# Mutating a nanobody against a DUF1840 protein

The target is a DUF1840 domain-containing protein from Betaproteobacteria.

Target sequence: MAALVHFESRIGNLIMFRHHATQLLKIMGLSGEVPSAILPDEISVALSRAREHPSLKDSLKDENKPTNNDNNIDLNTRAKPLFDLLERAKSRNCEVMWR

Starting nanobody, numbered sequentially like the target: QVQLVESGGGSVQAGGSLRLSCAASGTTLSNYVVGWFRQAPGKEREGVAALMALNGETYYADSVKGRFTVSLDNAKNTVYLQMNSLKPEDTALYYCAAQSLYYDSSSYTGDYRYWGQGTQVTVSA

Folding the sequences together gives this model.
């Protein structure tokens, strides 16, 4: 599905393909529902849970299955912009919503 | 004014190839996500491929993986959909759509803001 998720906040917006966005949200311990939101007080726990999740550790990328399709960029590379947005939102004490 | 114009549609026999073009004007696509969608008679519109121009990330529907390739020519401000090994099931009106990564959320609530008018692809057995 070429559907998008739009993460929106007063400090910036970010667009991701829906499959990757919902995967990352669940790794952060969130439901993955769209639309939803995270409050600044919740961000630290969400990021800590994501950083400890096996799906983001290099030891789990030993699948030798490269394709020129929807997996041409790994999950860690796709996660960084979202985590950067959330870190900035936490430091600026603002919520992030997505739809 | 952002405008998208598709071209390259036509009729081919099964197993053939076509390359669709989506030329953009009024902006540069380097900060956009560009998607290709298709709609066959009596079916819902479906997304077949997409490209995040900034980082090169791509998406393909399962039905077209390995057969279709999306790419961007920055100099021509044009996104292409190379369609190989075409099947009758690929017959549809094909649209390109674009969404800026940097947009004012208070003025837009949709998924892809800009849409072309479509180009017809017909694949005969």
């Amino acid at each position: 599905m070429a559907a998008l998720v739009h993460f929106e906040s007063r400090i910036g917006n970010l667009i991701m393909f829906r499959h990757h966005a919902t995967q990352l949200l669940k790794i952060m311990g969130l439901s993955g529902e769209v639309p939803s939101a995270i409050l600044p007080d919740e961000i630290s726990v969400a990021l800590s849970r994501a950083r400890e999740h096996p799906s983001l550790k290099d030891s789990l990328k030993d699948e030798n299955k490269p394709t020129n399709n929807d997996n041409n960029i790994d999950l860690n590379t796709r996660a960084k912009p979202l985590f950067d947005l959330l870190e900035r939102a936490k430091s600026r004490n603002c919520e992030v919503m997505w739809r | 004014q952002v405008q998208l114009v598709e071209s390259g549609g036509g009729s081919v026999q099964a197993g053939g190839s076509l390359r669709l073009s989506c030329a953009a004007s009024g902006t540069t696509l380097s900060n956009y996500v560009v998607g290709w969608f298709r709609q066959a008679p009596g079916k819902e519109r479906e997304g077949v491929a997409a490209l995040m121009a900034l980082n090169g990330e791509t998406y393909y529907a399962d039905s077209v993986k390995g057969r279709f390739t999306v790419s961007l020519d920055n100099a021509k401000n044009t996104v292409y959909l190379q369609m190989n090994s075409l099947k009758p099931e690929d017959t549809a009106l094909y649209y390109c759509a674009a969404q800026s990564l940097y947009y004012d959320s208070s003025s837009y609530t949709g998924d892809y803001r800009y849409w072309g008018q479509g180009t017809q692809v017909t694949v005969s057995a």

All structures and binding effects here are computed, not measured.

## Trial 1

In the binder's CDR3, L101 rests on the target's I15, while Y103 touches H6 and I15 and hydrogen-bonds to H6, E8 and N13. If only predicted improvements count, do L to S at position 101 and Y to H at position 103 qualify?

No, predicted binding falls sharply, and no reliable pose emerges. Shrinking both side chains probably uncovers I15. The starting design remains the incumbent, the best so far, on which each trial builds until it is beaten.

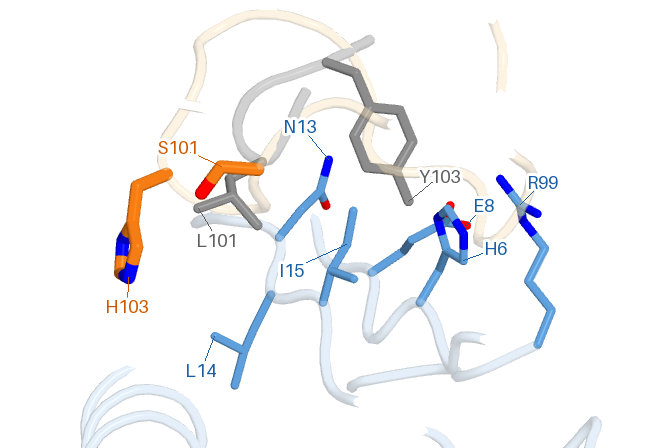
Y103H and L101S overlaid on the earlier pose near H6, E8 and I15, with old side chains gray, new ones orange and target residues blue. Each close-up shows one of several predicted models, with close polar atoms joined by dashes; the text follows the consensus of the predictions, so the two can differ.

## Trial 2

CDR2's L51 grazes the target's F17, and CDR3's D111 hydrogen-bonds to L4 and H6. After L to I at position 51 and D to Y at position 111, does predicted binding go down?

Yes, steeply, leaving the pose uncertain. A bulky tyrosine may be unable to replace aspartate's hydrogen bonds, though neither mutation is tested alone.

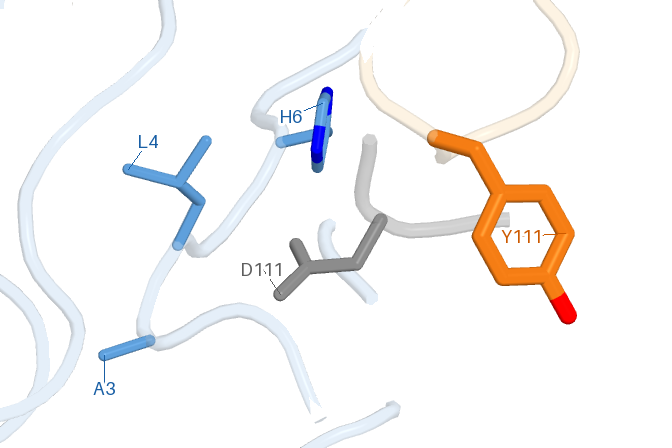
D111Y beside the target's A3, L4 and H6.

## Trial 3

L101 contacts the target's I15, and CDR3's Y112 lies against L4 and hydrogen-bonds to A2's backbone. Do L to P at position 101 and Y to F at position 112 make a stronger predicted binder?

No, a weaker one, with no dependable pose. Proline, which stiffens the backbone and lacks an amide hydrogen, is a plausible culprit.

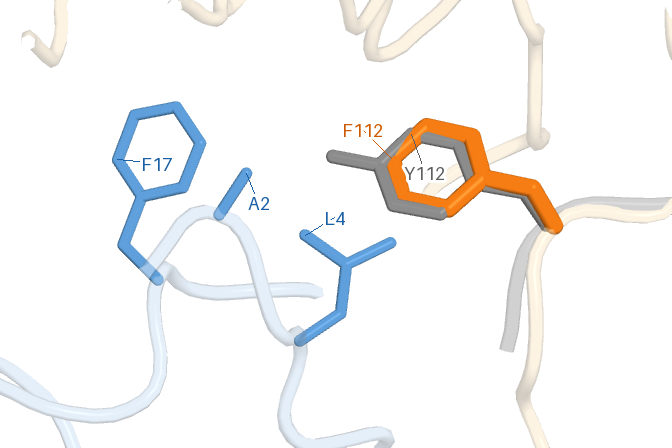
Y112F overlaid on the earlier pose near the target's A2, L4 and F17.

## Trial 4

CDR2's N55 brushes the target's I73, and L101 sits on I15. How do N to F at position 55 and L to V at position 101 change modelled engagement?

They strengthen it, making this the incumbent. F55 reaches the target's helical P81, V101 forms a backbone hydrogen bond with I15, and the binder's Y102 settles on L14. The ring probably buries nonpolar surface, while valine suits strand-like pairing.

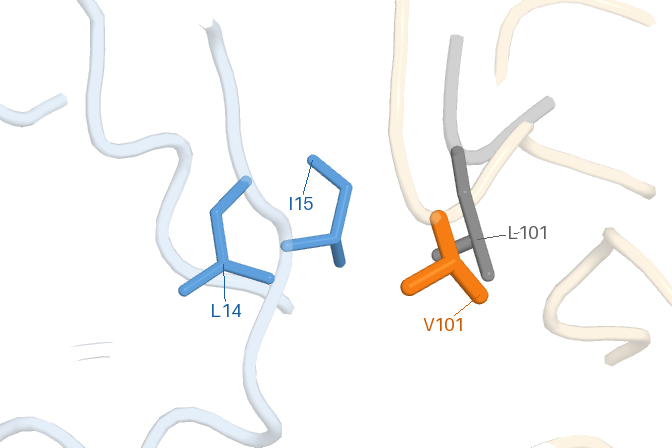
L101V beside the target's L14 and I15.

## Trial 5

CDR1's N31 has no lasting target contact, while Y112 touches the target's L4 and bonds to A2's backbone. Might N to T at position 31 and Y to F at position 112 weaken predicted binding?

They strengthen it, in fact, and join the incumbent. T31 stays uninvolved, and F112 keeps L4 without the hydrogen bond. The pose shifts, bringing the binder's F37 onto M1 and F55 onto H20. Losing the hydroxyl may permit this seating, which also points to proline in trial 3.

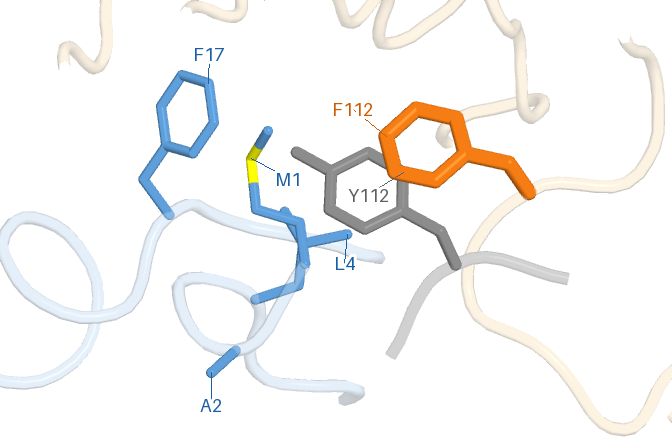
Y112F near the target's M1, A2 and L4.

## Trial 6

T31 sits clear of the target, whereas F55 covers its L14, M16, H20 and P81. Are T to D at position 31 and F to N at position 55 a predicted gain in affinity?

No, predicted affinity drops. D31 makes no steady contact, and N55 only skims R78. Uncovering that largely nonpolar patch is the likely cost.

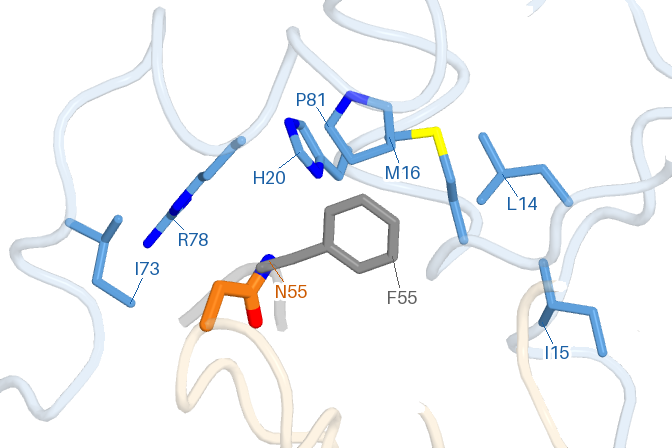
F55N near the target's M16, H20, R78 and P81.

## Trial 7

Y103 spans the target's H6, E8, N13 and I15, and CDR3's S105 hydrogen-bonds to N13. Do Y to D at position 103 and S to T at position 105 qualify as a predicted improvement?

They don't; computed binding declines. T105 finds H6 and R99, but D103 hardly reaches N13, and the binder's D104 ends up near E8. Lost packing and repulsion between acids may both contribute.

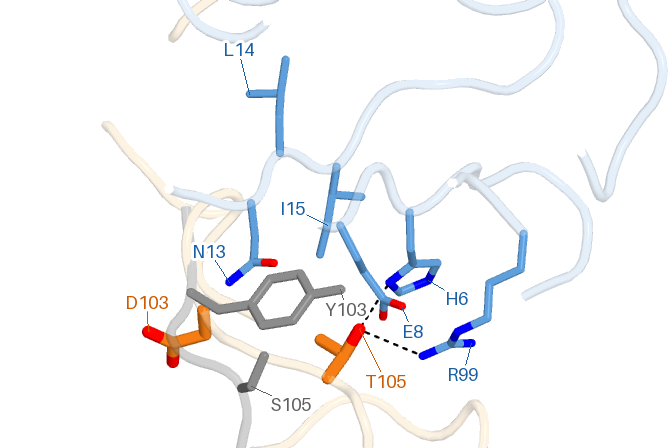
Y103D and S105T near the target's H6, E8, N13 and R99.

## Trial 8

F55 covers the target's L14, M16, H20 and P81, and CDR2's Y59 lies on M1, A3 and F17. Does predicted binding fall after F to L at position 55 and Y to S at position 59?

Yes, it falls. L55 keeps only M16 and P81, while S59 keeps F17 and bonds to A2's backbone. Both smaller residues probably bury less surface.

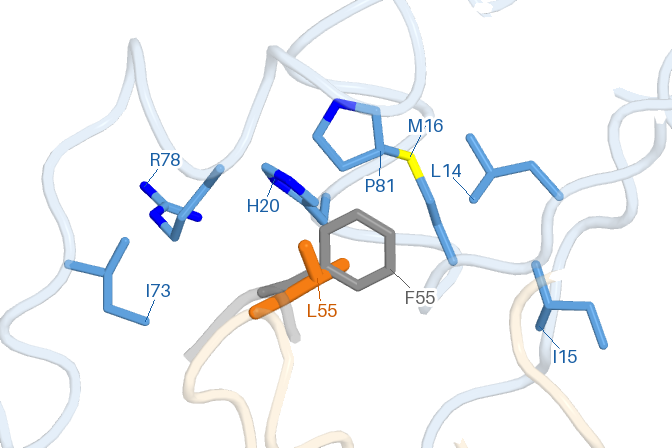
F55L near the target's L14, M16, H20 and P81.

## Trial 9

CDR2's G56 grazes the target's N71 and I73, and Y103 spans H6, E8, N13 and I15. Do G to H at position 56 and Y to A at position 103 give a stronger predicted binder?

No, it is modelled to bind about as well, so the incumbent stands. A103 gives up most contact, while H56 gains I73 and R78. The two effects may cancel.

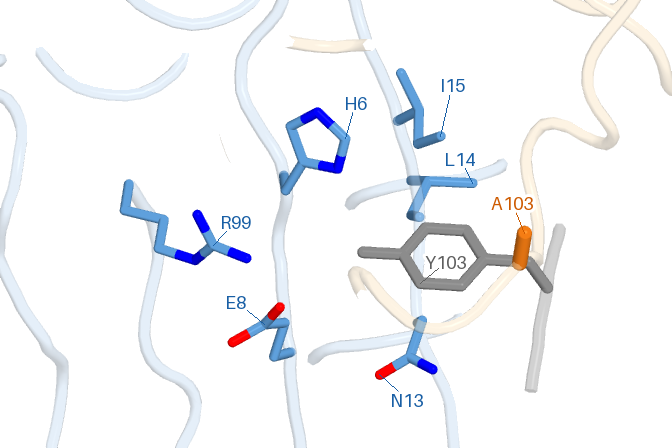
Y103A near the target's H6, E8, N13 and I15.

## Trial 10

CDR2's T58 lightly touches the target's F17 and H19, while Y103 holds H6, E8, N13 and I15. What do T to S at position 58 and Y to G at position 103 do to modelled engagement?

They weaken it. S58 remains marginal, and G103 merely brushes N13. Apparently nothing offsets the missing ring here, and glycine may also loosen the loop.

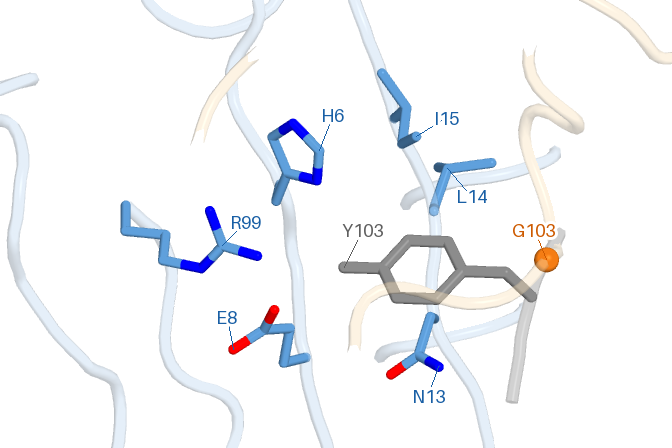
Y103G near the target's H6, E8, N13 and I15.

## Trial 11

CDR3's G110 has no persistent contact, and F112 rests on the target's L4. Would G to L at position 110 and F to Y at position 112 make a weaker predicted binder?

Yes, much weaker. L110 scarcely meets H6 and R99, and Y112 regains its bond to A2. The pose shifts, undoing the F37 and F55 contacts gained in trial 5. The hydroxyl may favor a poorer seating, or leucine may strain the loop.

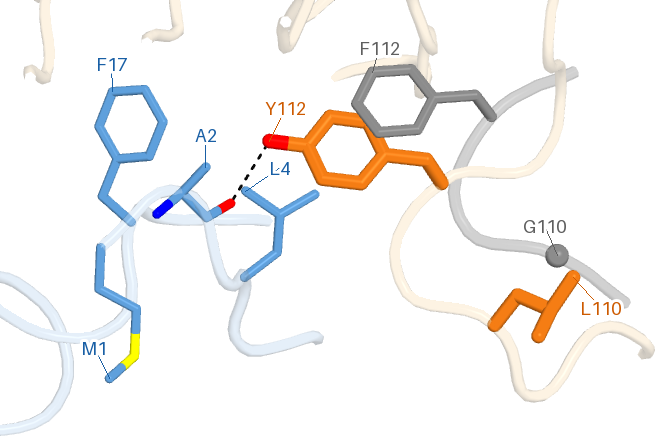
F112Y and G110L, with the target's M1, A2, L4 and F17.

## Trial 12

T58 skims the target's F17 and H19, Y59 contacts M1, A3 and F17, and S105 bonds to N13. Do T to I at position 58, Y to A at position 59 and S to R at position 105 raise predicted affinity?

No, it is essentially unchanged, and the incumbent stays. I58 remains peripheral, A59 keeps only F17, and R105 lies against E8 and N13. A positive charge near E8 may repay the lost packing.

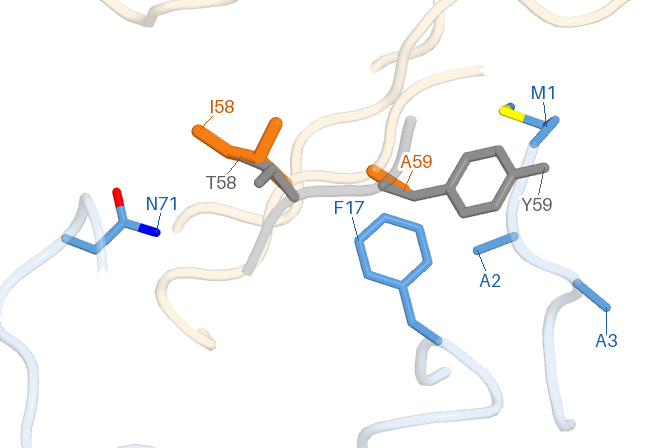
Y59A and T58I near the target's M1, A3 and F17.

## Trial 13

In CDR2, M52 touches the target's I15, M16 and F17, and A53 grazes I73; CDR3's S105 bonds to N13. Do M to A at position 52, A to E at position 53 and S to K at position 105 qualify as a predicted improvement?

They do; computed binding rises, and this becomes the incumbent. K105 forms a salt bridge with E8, A52 keeps F17, and E53 has no steady partner. The binder's V33 reaches I15, and Y103 pairs its backbone with N13. Charge pairing and a closer fit may share the credit.

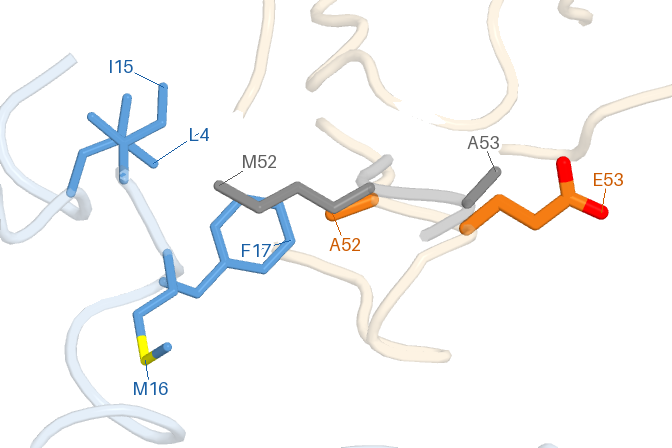
M52A and A53E near the target's I15, M16 and F17.

## Trial 14

A52 touches the target's F17, F55 covers M16, H20 and P81, and K105 pairs with E8. After A to M at position 52, F to N at position 55 and K to S at position 105, does predicted binding go down?

Yes, far down. M52 regains I15 and M16, but V33 loses I15, N55 contacts only R78, and the salt bridge disappears. Methionine's extra contacts seem a poor exchange.

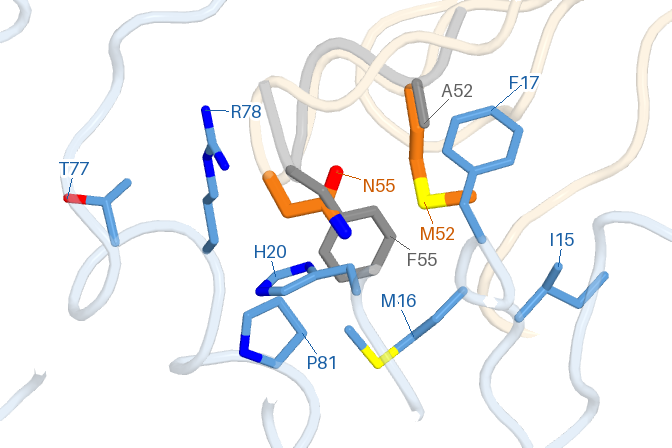
F55N and A52M near the target's M16, F17, R78 and P81.

## Trial 15

A52 meets the target's F17, F55 covers M16, H20 and P81, and CDR3's Y102 rests on L14. Do A to M at position 52, F to N at position 55 and Y to F at position 102 make a stronger predicted binder?

No, a far weaker one. F102 keeps L14 and adds P81, while M52 and N55 behave as in trial 14. Since K105 is retained, those shared reversions probably drive both losses.

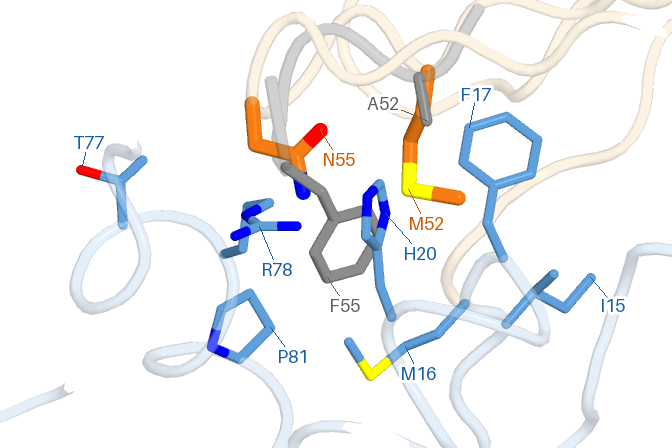
F55N and A52M near the target's I15, M16, H20 and P81.

## Trial 16

V101 bonds to the backbone of the target's I15, and F112 lies on M1 and L4. How do V to I at position 101 and F to Y at position 112 affect modelled engagement?

They weaken it. I101 preserves the backbone bond, but Y112 only grazes A2 and L4. As in trial 11, the hydroxyl may suit this nonpolar spot poorly.

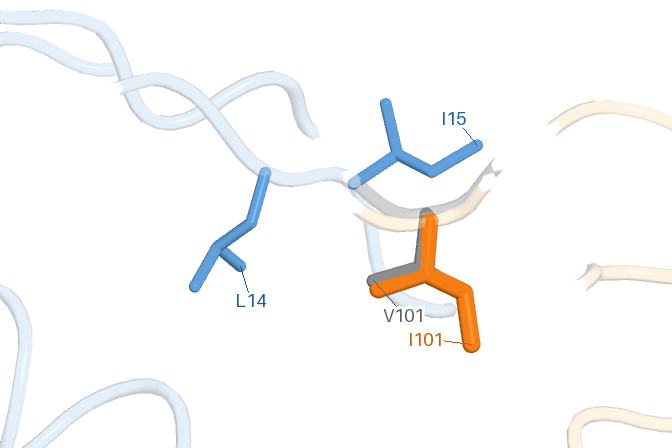
V101I beside the target's L14 and I15.

## Trial 17

CDR2's L54 touches the target's P81, V101 bonds to I15, and K105 pairs with E8. Might L to F at position 54, V to Q at position 101 and K to H at position 105 weaken predicted binding?

Yes, greatly. Q101 keeps the backbone bond, but F54 leaves P81, and the mostly neutral H105 loses the salt bridge. The damage probably has several sources.

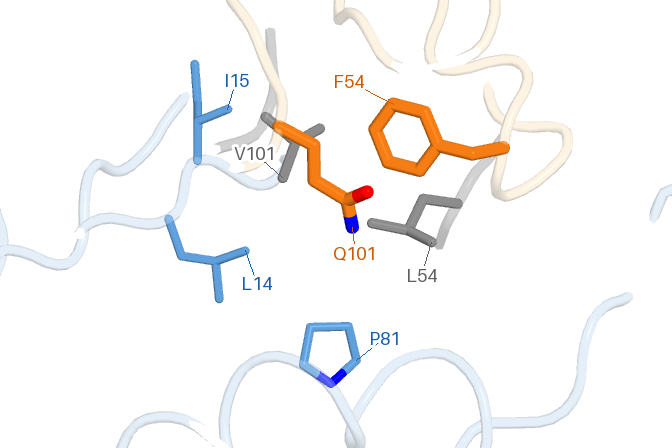
V101Q and L54F near the target's L14, I15 and P81.

## Trial 18

CDR3's Q99 contacts the target's I15, and Y103 spans H6, E8 and N13 through I15. Are Q to Y at position 99 and Y to M at position 103 a predicted gain in affinity?

No, predicted affinity plunges, with no trustworthy pose. Y99 may crowd I15, and methionine cannot supply tyrosine's hydrogen bond to E8.

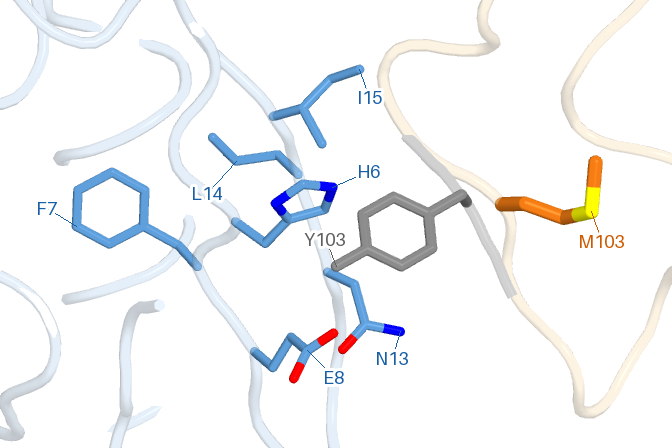
Y103M overlaid on the earlier pose near the target's H6, E8, N13 and I15.

## Trial 19

L54 rests on the target's P81, and CDR3's D104 brushes N13. Do L to I at position 54 and D to F at position 104 qualify as a predicted improvement?

They don't; computed binding drops sharply. I54 keeps P81 and F104 reaches G12, but Y103 loses its packing against E8 and L14. The new ring may unsettle its neighbor.

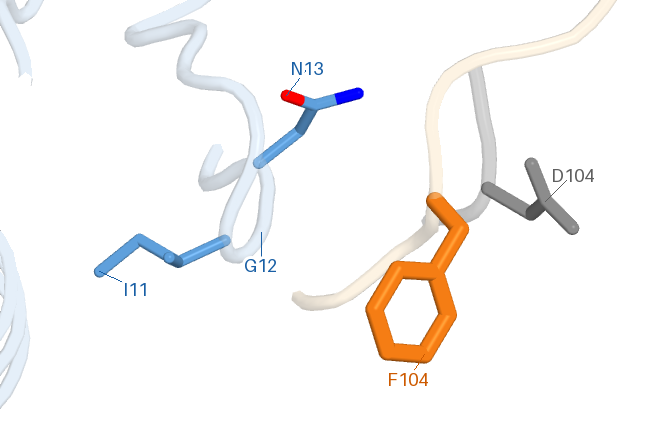
D104F beside the target's I11, G12 and N13.

## The final design

The best design comes from trial 13 and carries the mutations of trials 4, 5 and 13. It is predicted to bind far better than the start, with a confidently modelled interface.

Final sequence: QVQLVESGGGSVQAGGSLRLSCAASGTTLSTYVVGWFRQAPGKEREGVAALAELFGETYYADSVKGRFTVSLDNAKNTVYLQMNSLKPEDTALYYCAAQSVYYDKSSYTGDFRYWGQGTQVTVSA

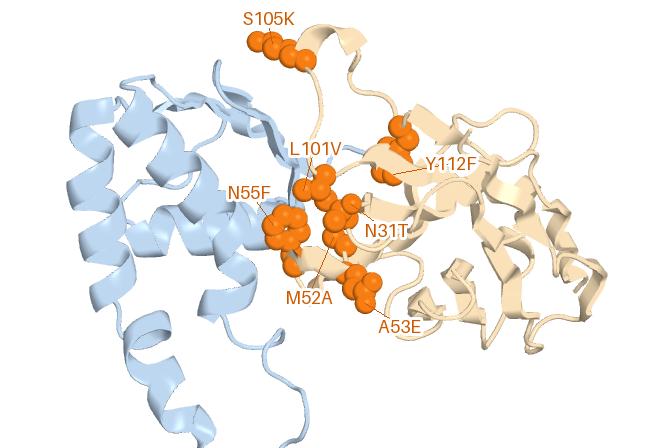
The final complex, with the target pale blue, the binder pale orange and mutated side chains as orange spheres.

## What this target wants

Along the target's N13 to F17 strand, the predictions favor backbone pairing from V101 and Y103, with compact V33, A50 and A52 against F17. Tyrosine at 103 also covers H6 and E8, and lysine at 105 complements E8's charge.

At the target's helices, they favor phenylalanine at 55 over M16, H20 and P81, leucine at 54 on P81, and E57 paired with R78. The target's N-terminus suits aromatic packing from F37, Y59 and F112.

They disfavor asparagine at 55, tyrosine at 112, proline at 101, acid at 103 and added bulk at 99, 104, 110 or 111. Removing the ring at 59 or 103 breaks even only alongside new contacts elsewhere. Because the mutations come in groups, each single-position preference remains an inference.